The target is a bacterial protein containing a VanZ-like domain. Its binding site is a largely hydrophobic helical surface, bordered by loops and a few positively charged side chains.

Target sequence: MNLPRNRFILLSALWFAGSIYSLLFKAAETAPPPFPHFDKVAHLALFFAQIWLLTKAFRTDNRPIPYRSLMVFALCFALFSECAQAWFTATRTGSLGDVLADLTGAALALFTARAACRPD

The starting design is a 69-residue minibinder with two helices: MILHAAGLTMILKDVIDDLEDEAEHAEHHDPKRAKMLKKLVKIYTKAHKFVIKILPKMIEEEIEEHLHQ

Structure prediction before any mutation:
């Protein structure tokens, strides 16, 4: 599969790198969360933004949005994120809520991108 | 995390713009779809305003942490 070559694929790569950085260095932050349930909202927003940027990369080059491939990507990254968090927190139950928030964000981005596309 | 919040404001603006453009396109020949798209615009506009509202607070908290170190 060929990836689009435009500014949105670059932005999606930068967003992805920033997400990995946040996962690896989250414990180094000392700032309190700005509101309750921020961690769930952050998970949703991270995945929403990631998938939206990828949809824009394809749409900008007039290519069909690969919904199946993007959902598979989101699932793989959500599982990676869960494993990384389980590794650093020593919790065995994992955070099923975090994975659900991740996938919800991805699904919302795909739905919204499809809604913004002309039917024909 | 401040960088992600700032980026999110720009991403939500892009979402809103795309939805508004398609709602205008559909308004005369698919009014049900245009109505749905305008509802989505309202939802994302509220989300956009929320992120803008919390961003200065996050910046202020980060500055205070630096001043105490």

All the structures and binding effects described here are predicted by computation, not measured. Each step changes the baseline, the best design so far, and only improvements are carried forward. Changed residues always belong to the binder.

What happens with I11→Y and D18→E in helix 1, plus Y44→M in helix 2? I11 sits among target W15, A49, W52 and L53, D18 forms salt bridges with target K56 and R59, and Y44 touches target F48 and hydrogen-bonds to T112.

The step is predicted to weaken binding. E18 keeps both salt bridges, but Y11 loses target W52 and M44 loses T112. A poorer fit at either position could be responsible.

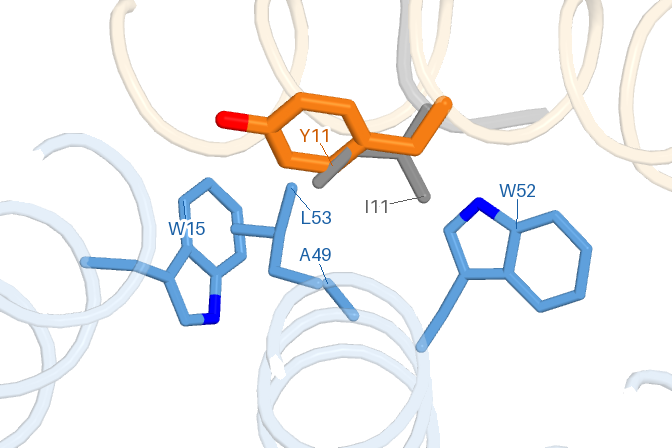
I11→Y is shown with the old side chain in gray, the new one in orange, and target W15, A49, W52 and L53 in blue. These views use one predicted model apiece and draw its polar contacts as dashes; a bond that most other predictions lack is treated as absent in the text.

How does helix 1 respond to L12→I, D14→E and E22→W? L12 grazes target F48, D14 hydrogen-bonds to target W52 and pairs with K56, and E22 lies against target A116 and R118.

The result is a predicted loss. The longer E14 makes neither of aspartate's polar bonds. W22 trades target R118 for C117, and binder H25 also lets go of R118. These missing interactions probably matter more than I12, which has no stable contact.

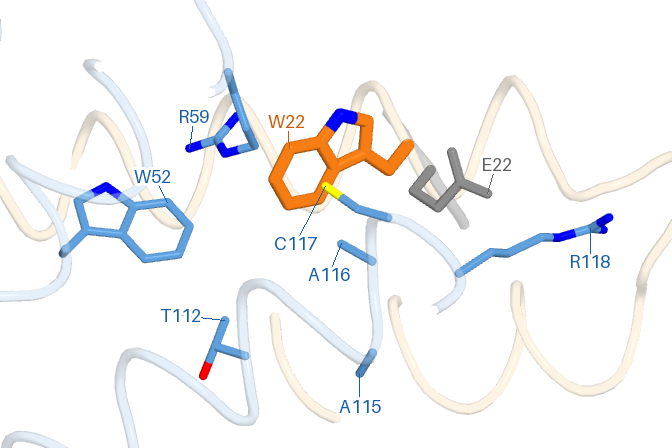
E22→W is shown near target A116, C117 and R118.

What follows from M1→Y and L37→W? M1, at the binder's N-terminal tip, rests on target F38, while L37 in helix 2 meets target A115.

The predicted loss is large. The binder can no longer be placed reliably on the target, so its new contacts are unknown. One or both rings may be too bulky for the space available.

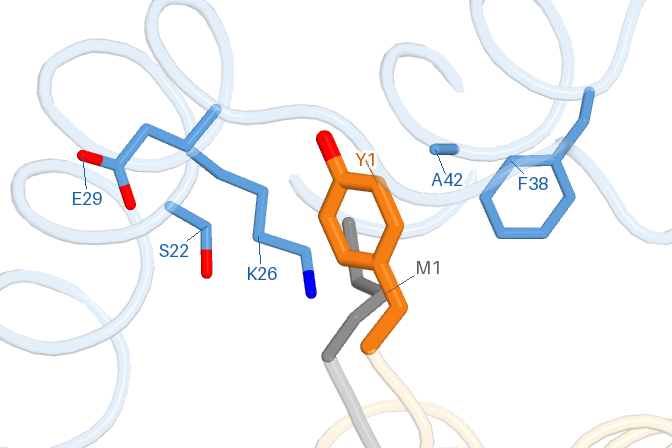
M1→Y is shown with target S22, K26, E29, F38 and A42.

What does E22→L do alone, replacing the helix 1 acid beside target A116 and R118?

It is expected to reduce affinity. Leucine keeps only A116, and binder H25 loses its hydrogen bond to R118. A negative charge seems to suit this arginine better than a hydrophobic group does.

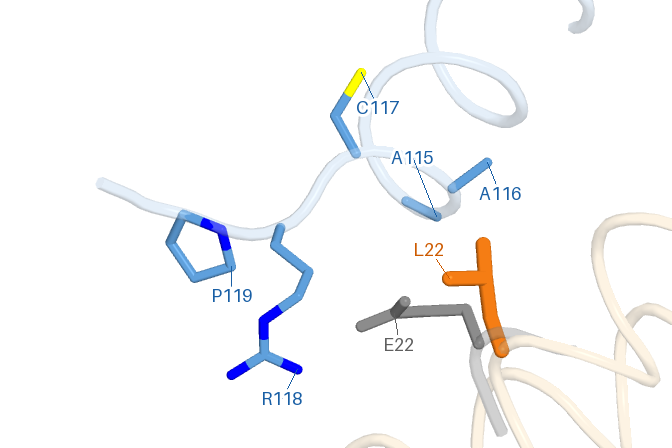
E22→L is shown beside target residues A115 through P119.

How does D14→P fare in helix 1, where aspartate bonds to target W52 and K56?

The predicted effect is negative. Proline touches W52 but makes neither bond, and binder D18 loses target W52 and R59. Proline also lacks the backbone NH that a helix uses, so local distortion may add to the cost.

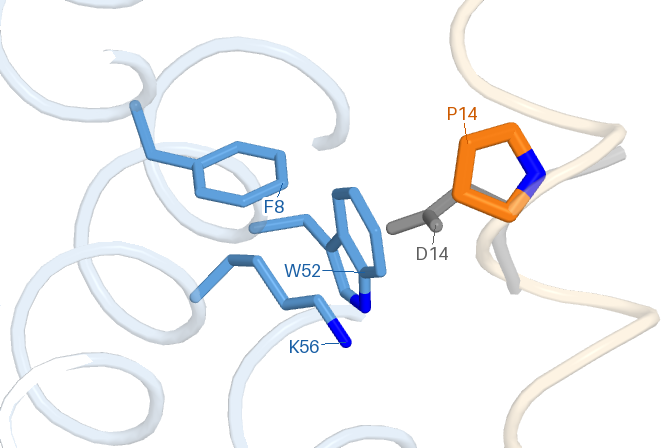
D14→P is shown with target F8, W52 and K56.

What comes of H25→Y and E65→H, at opposite ends of the interface? H25 in helix 1 hydrogen-bonds to target R118, and E65 in helix 2 to target T30 and the backbone of A31.

The pair is predicted to strengthen binding and joins the baseline. Y25 lies against R118 and H65 against T30 and A31, without the earlier hydrogen bonds. A tyrosine ring can pair well with arginine's flat, charged group, but neither change can be credited alone.

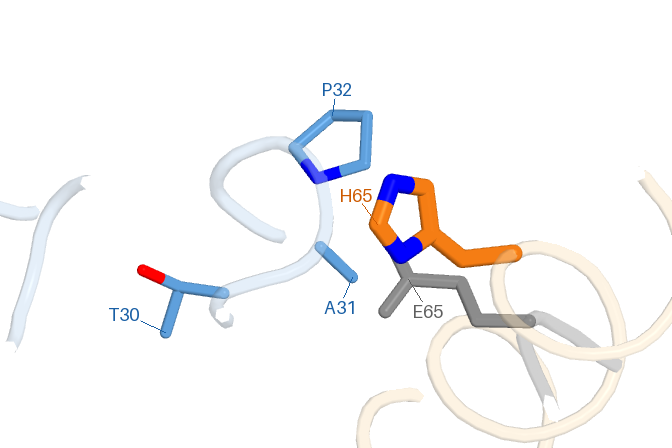
E65→H is shown next to target T30, A31 and P32.

What is the effect of R33→K in helix 2? The arginine hydrogen-bonds to the target backbone at A115 and C117 and touches P119.

Predicted binding is about the same, and R33 stays. Lysine gives up P119 but keeps both backbone bonds, suggesting that either positively charged donor can serve.

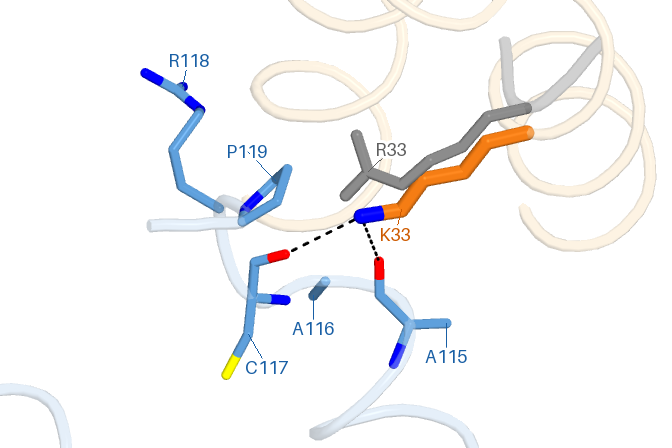
R33→K is shown alongside target A115, C117 and P119.

Where do D14→L and E62→Y lead? D14 bonds to target W52 and K56, while E62 in helix 2 only skims the target loop from E29 to A31.

This variant is inferior by the score. L14 touches W52 but cannot supply the hydrogen bond or salt bridge, and binder I11 loses W52. Y62 finds no lasting partner. Removing the aspartate is the likelier cause.

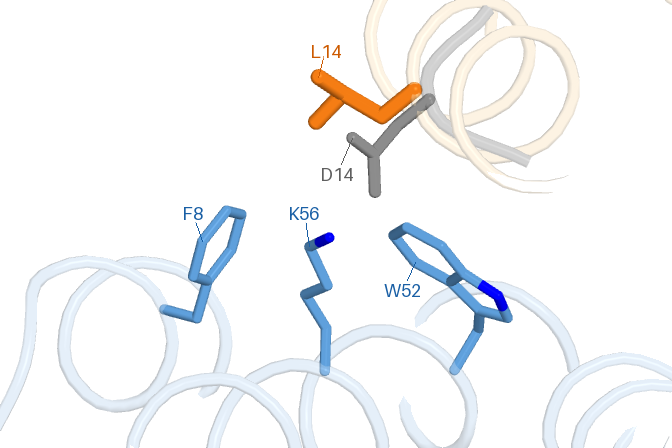
D14→L is shown with target F8, W52 and K56.

What about L8→S, Y25→A and L40→R together? In helix 1, L8 lightly touches target W15, A45 and A49, and Y25 rests on target R118. L40 in helix 2 meets target F111.

The combination brings a predicted loss. S8 only brushes W15, A25 hardly reaches R118, and R40 stays on F111. Shrinking two side chains and putting a charge on a hydrophobic patch could each contribute.

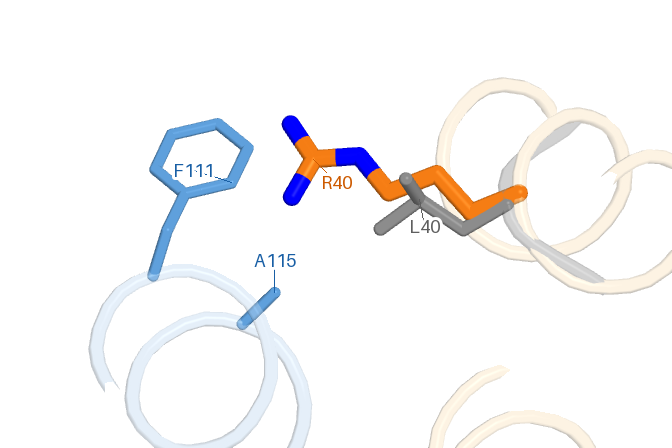
L40→R is shown near target F111 and A115.

How do H4→N, I54→T and E61→A compare with the baseline? H4, early in helix 1, contacts target W15, G18 and L46. In helix 2, I54 rests on target F35, and E61 grazes target A31, P32 and P34.

They are expected to enhance affinity, and all three are kept. N4 leaves W15 and G18 but holds L46 and gains a hydrogen bond to target S22. T54 touches both P34 and F35, while A61 just brushes A31. The new hydrogen bond is a plausible contributor, though its share is not isolated.

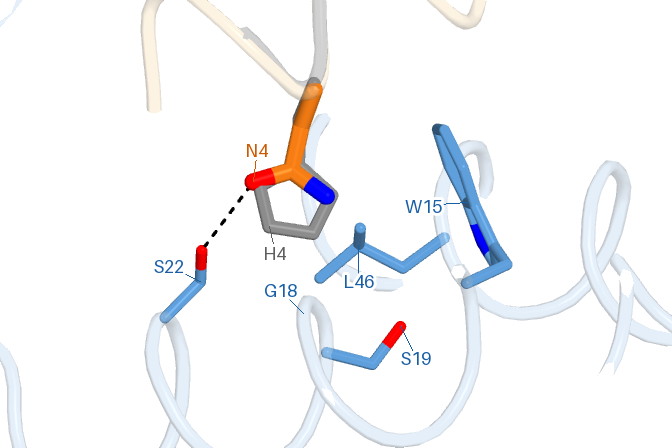
H4→N is shown among target W15, G18, S19, S22 and L46.

What does A34→H do at a helix 2 position with no stable target contact?

The predicted effect is neutral, so alanine remains. Histidine finds no partner either, which probably explains why its extra bulk is tolerated.

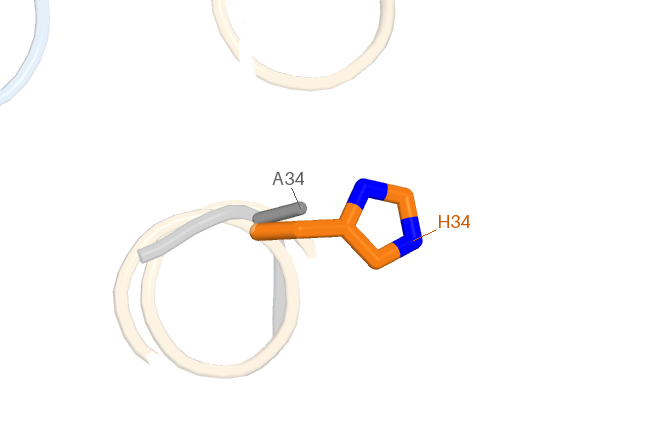
A34→H is shown with no target residue close enough to draw.

What happens when D21→E accompanies two reversions, T54→I and H65→E? D21 in helix 1 is off the interface, T54 touches target P34 and F35, and H65 touches target T30 and A31.

Binding is predicted to weaken. E21 remains out of contact and I54 keeps both partners, but E65 loses T30. That hints at a preference for histidine there, although the other changes may contribute.

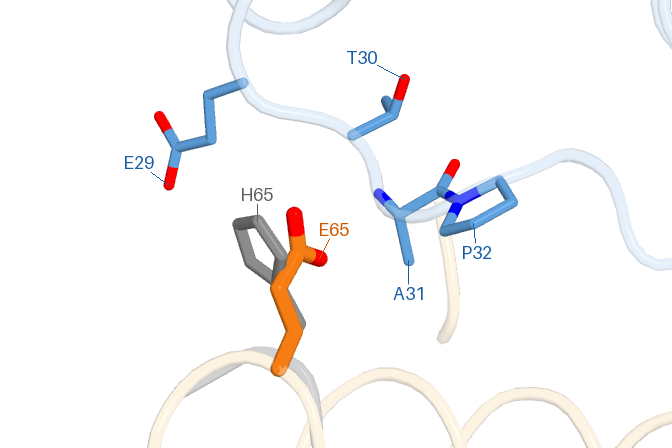
H65→E is shown beside target E29, T30, A31 and P32.

How does N4→D fare, putting a charge where asparagine hydrogen-bonds to target S22 and touches L46?

The designs are about level by the score, and N4 is retained. Aspartate preserves both contacts, so size and the ability to accept a hydrogen bond seem to matter more than charge.

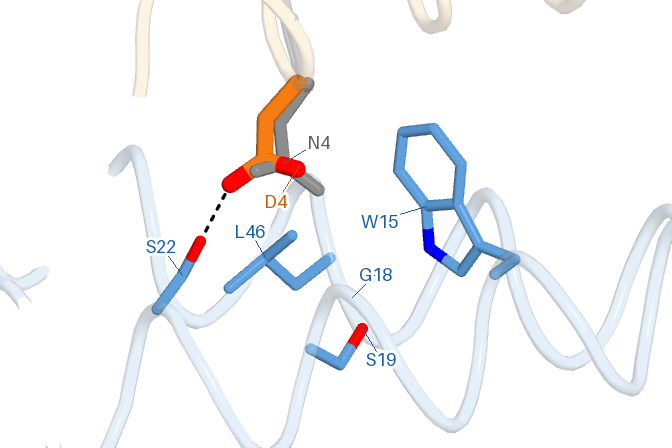
N4→D is shown among target W15, G18, S19, S22 and L46.

What follows from E24→D, at a helix 1 position that does not engage the target?

There is no appreciable predicted gain or loss, and the baseline stands. D24 carries the same charge and also stays clear of the target, so the interface is probably undisturbed.

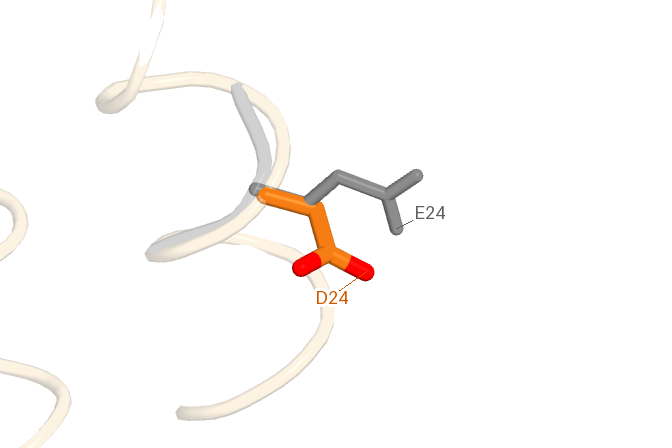
E24→D is shown with no target residue within drawing range.

What is the combined effect of I11→V, E22→I and Y44→F? I11 sits among target W15, A49, W52 and L53. In this baseline E22 touches target A116 and forms a salt bridge with R118, while Y44 touches target F48 and hydrogen-bonds to T112.

The step is expected to reduce affinity sharply. The shorter V11 loses W15. I22 touches target A116, C117 and R118 without a salt bridge, and F44 keeps its neighbours but lacks the hydroxyl for T112. Each change removes a specific interaction, and the costs may add up.

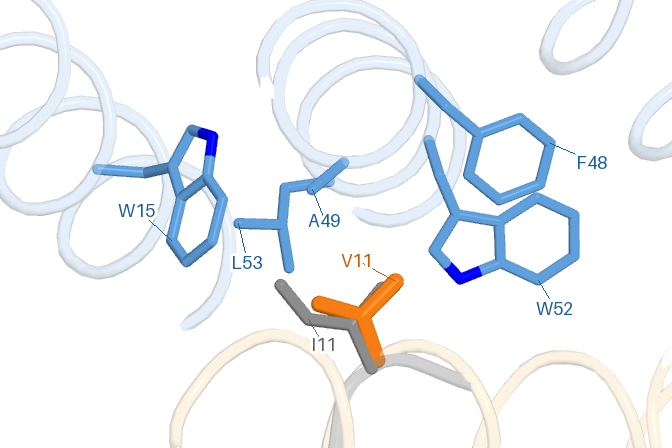
I11→V is shown with target W15, F48, A49, W52 and L53.

What does M1→W do at the tip, where methionine touches target F38?

The predicted effect is negative. Tryptophan keeps F38 and also reaches target S22, K26, A42 and L46, so the contacts do not explain the result. Touching more residues need not mean fitting better.

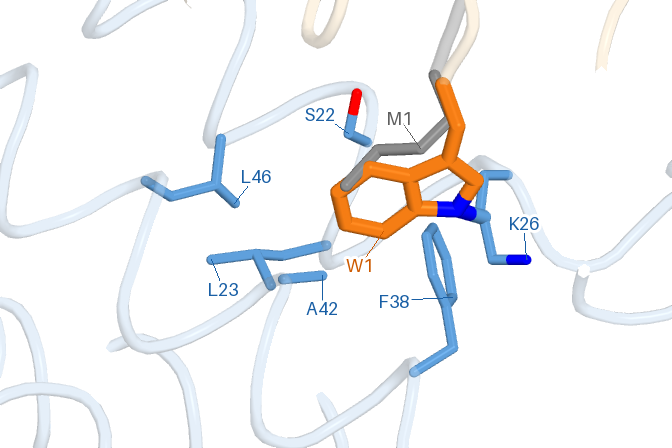
M1→W is shown near target S22, K26, F38, A42 and L46.

How does D14→P fare when paired with A61→Y? D14 bonds to target W52 and K56, and A61 in helix 2 lightly touches target A31.

This design is far inferior by the score. P14 again loses both bonds, and binder D18 loses its salt bridge to target R59. Y61 has no stable contact, and binder H65 leaves A31. Proline probably accounts for part of the loss, while the tyrosine or the newer baseline may explain its greater size.

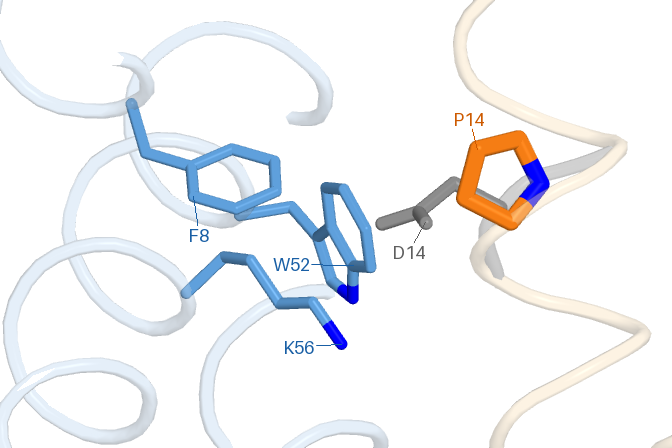
D14→P is shown beside target F8, W52 and K56.

What comes of P56→E, at a helix 2 position with no lasting target contact?

The result is a predicted gain, and E56 enters the baseline. Glutamate makes no stable contact either, and binder H65 loses target A31, so the contacts offer no explanation. Replacing a proline may make the helix more regular or stable.

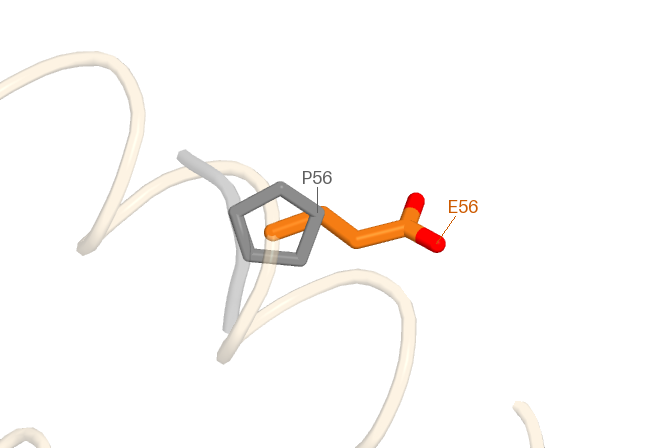
P56→E is shown with no target residue near enough to draw.

What happens with M1→R, which puts a charge in place of the methionine on target F38?

It is predicted to weaken binding. Arginine keeps F38, touches target E29 and hydrogen-bonds to the target backbone at P32. These additions do not account for the loss, though a slim, uncharged side chain may suit the phenylalanine better.

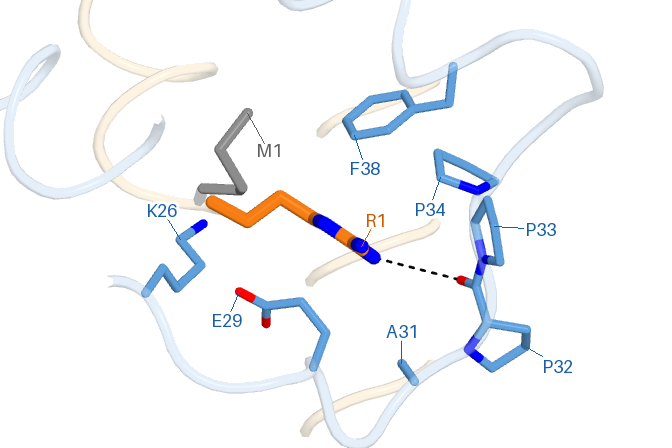
M1→R is shown near target E29, P32 and F38.

The best design overall carries H4→N, H25→Y, I54→T, P56→E, E61→A and E65→H. It is far superior to the start by the score, and its interface is modelled with confidence.

Final sequence: MILNAAGLTMILKDVIDDLEDEAEYAEHHDPKRAKMLKKLVKIYTKAHKFVIKTLEKMIEAEIEHHLHQ

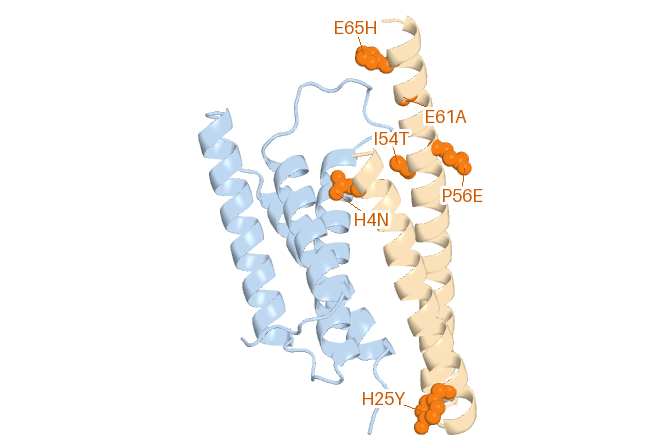
The whole final complex is shown with the target in pale blue, the binder in pale orange, and side chains that differ from the start as orange spheres.

Against this target, the predictions favor a hydrophobic core with well-placed polar groups. Binder I11 and V15 cover the target patch around W52, while binder L19, L37 and L40 line the target helix from F111 to A116. Isoleucine appears to be a suitable size at position 11, and Y44 offers a ring for target F48 and a hydroxyl for T112, though both inferences rest on combined changes.

The target's basic residues call for acids: aspartate at binder position 14 for K56 and nearby W52, an acid at 18 for K56 and R59, and glutamate at 22 for R118. Binder position 33 accepts arginine or lysine, and position 4 asparagine or aspartate. Y25, T54, A61 and H65 are favored as parts of groups, and glutamate is favored over proline at 56.

The predictions argue against proline at 14, hydrophobic replacements for D14 or E22, and aromatic residues or arginine in place of M1, even when they add contacts.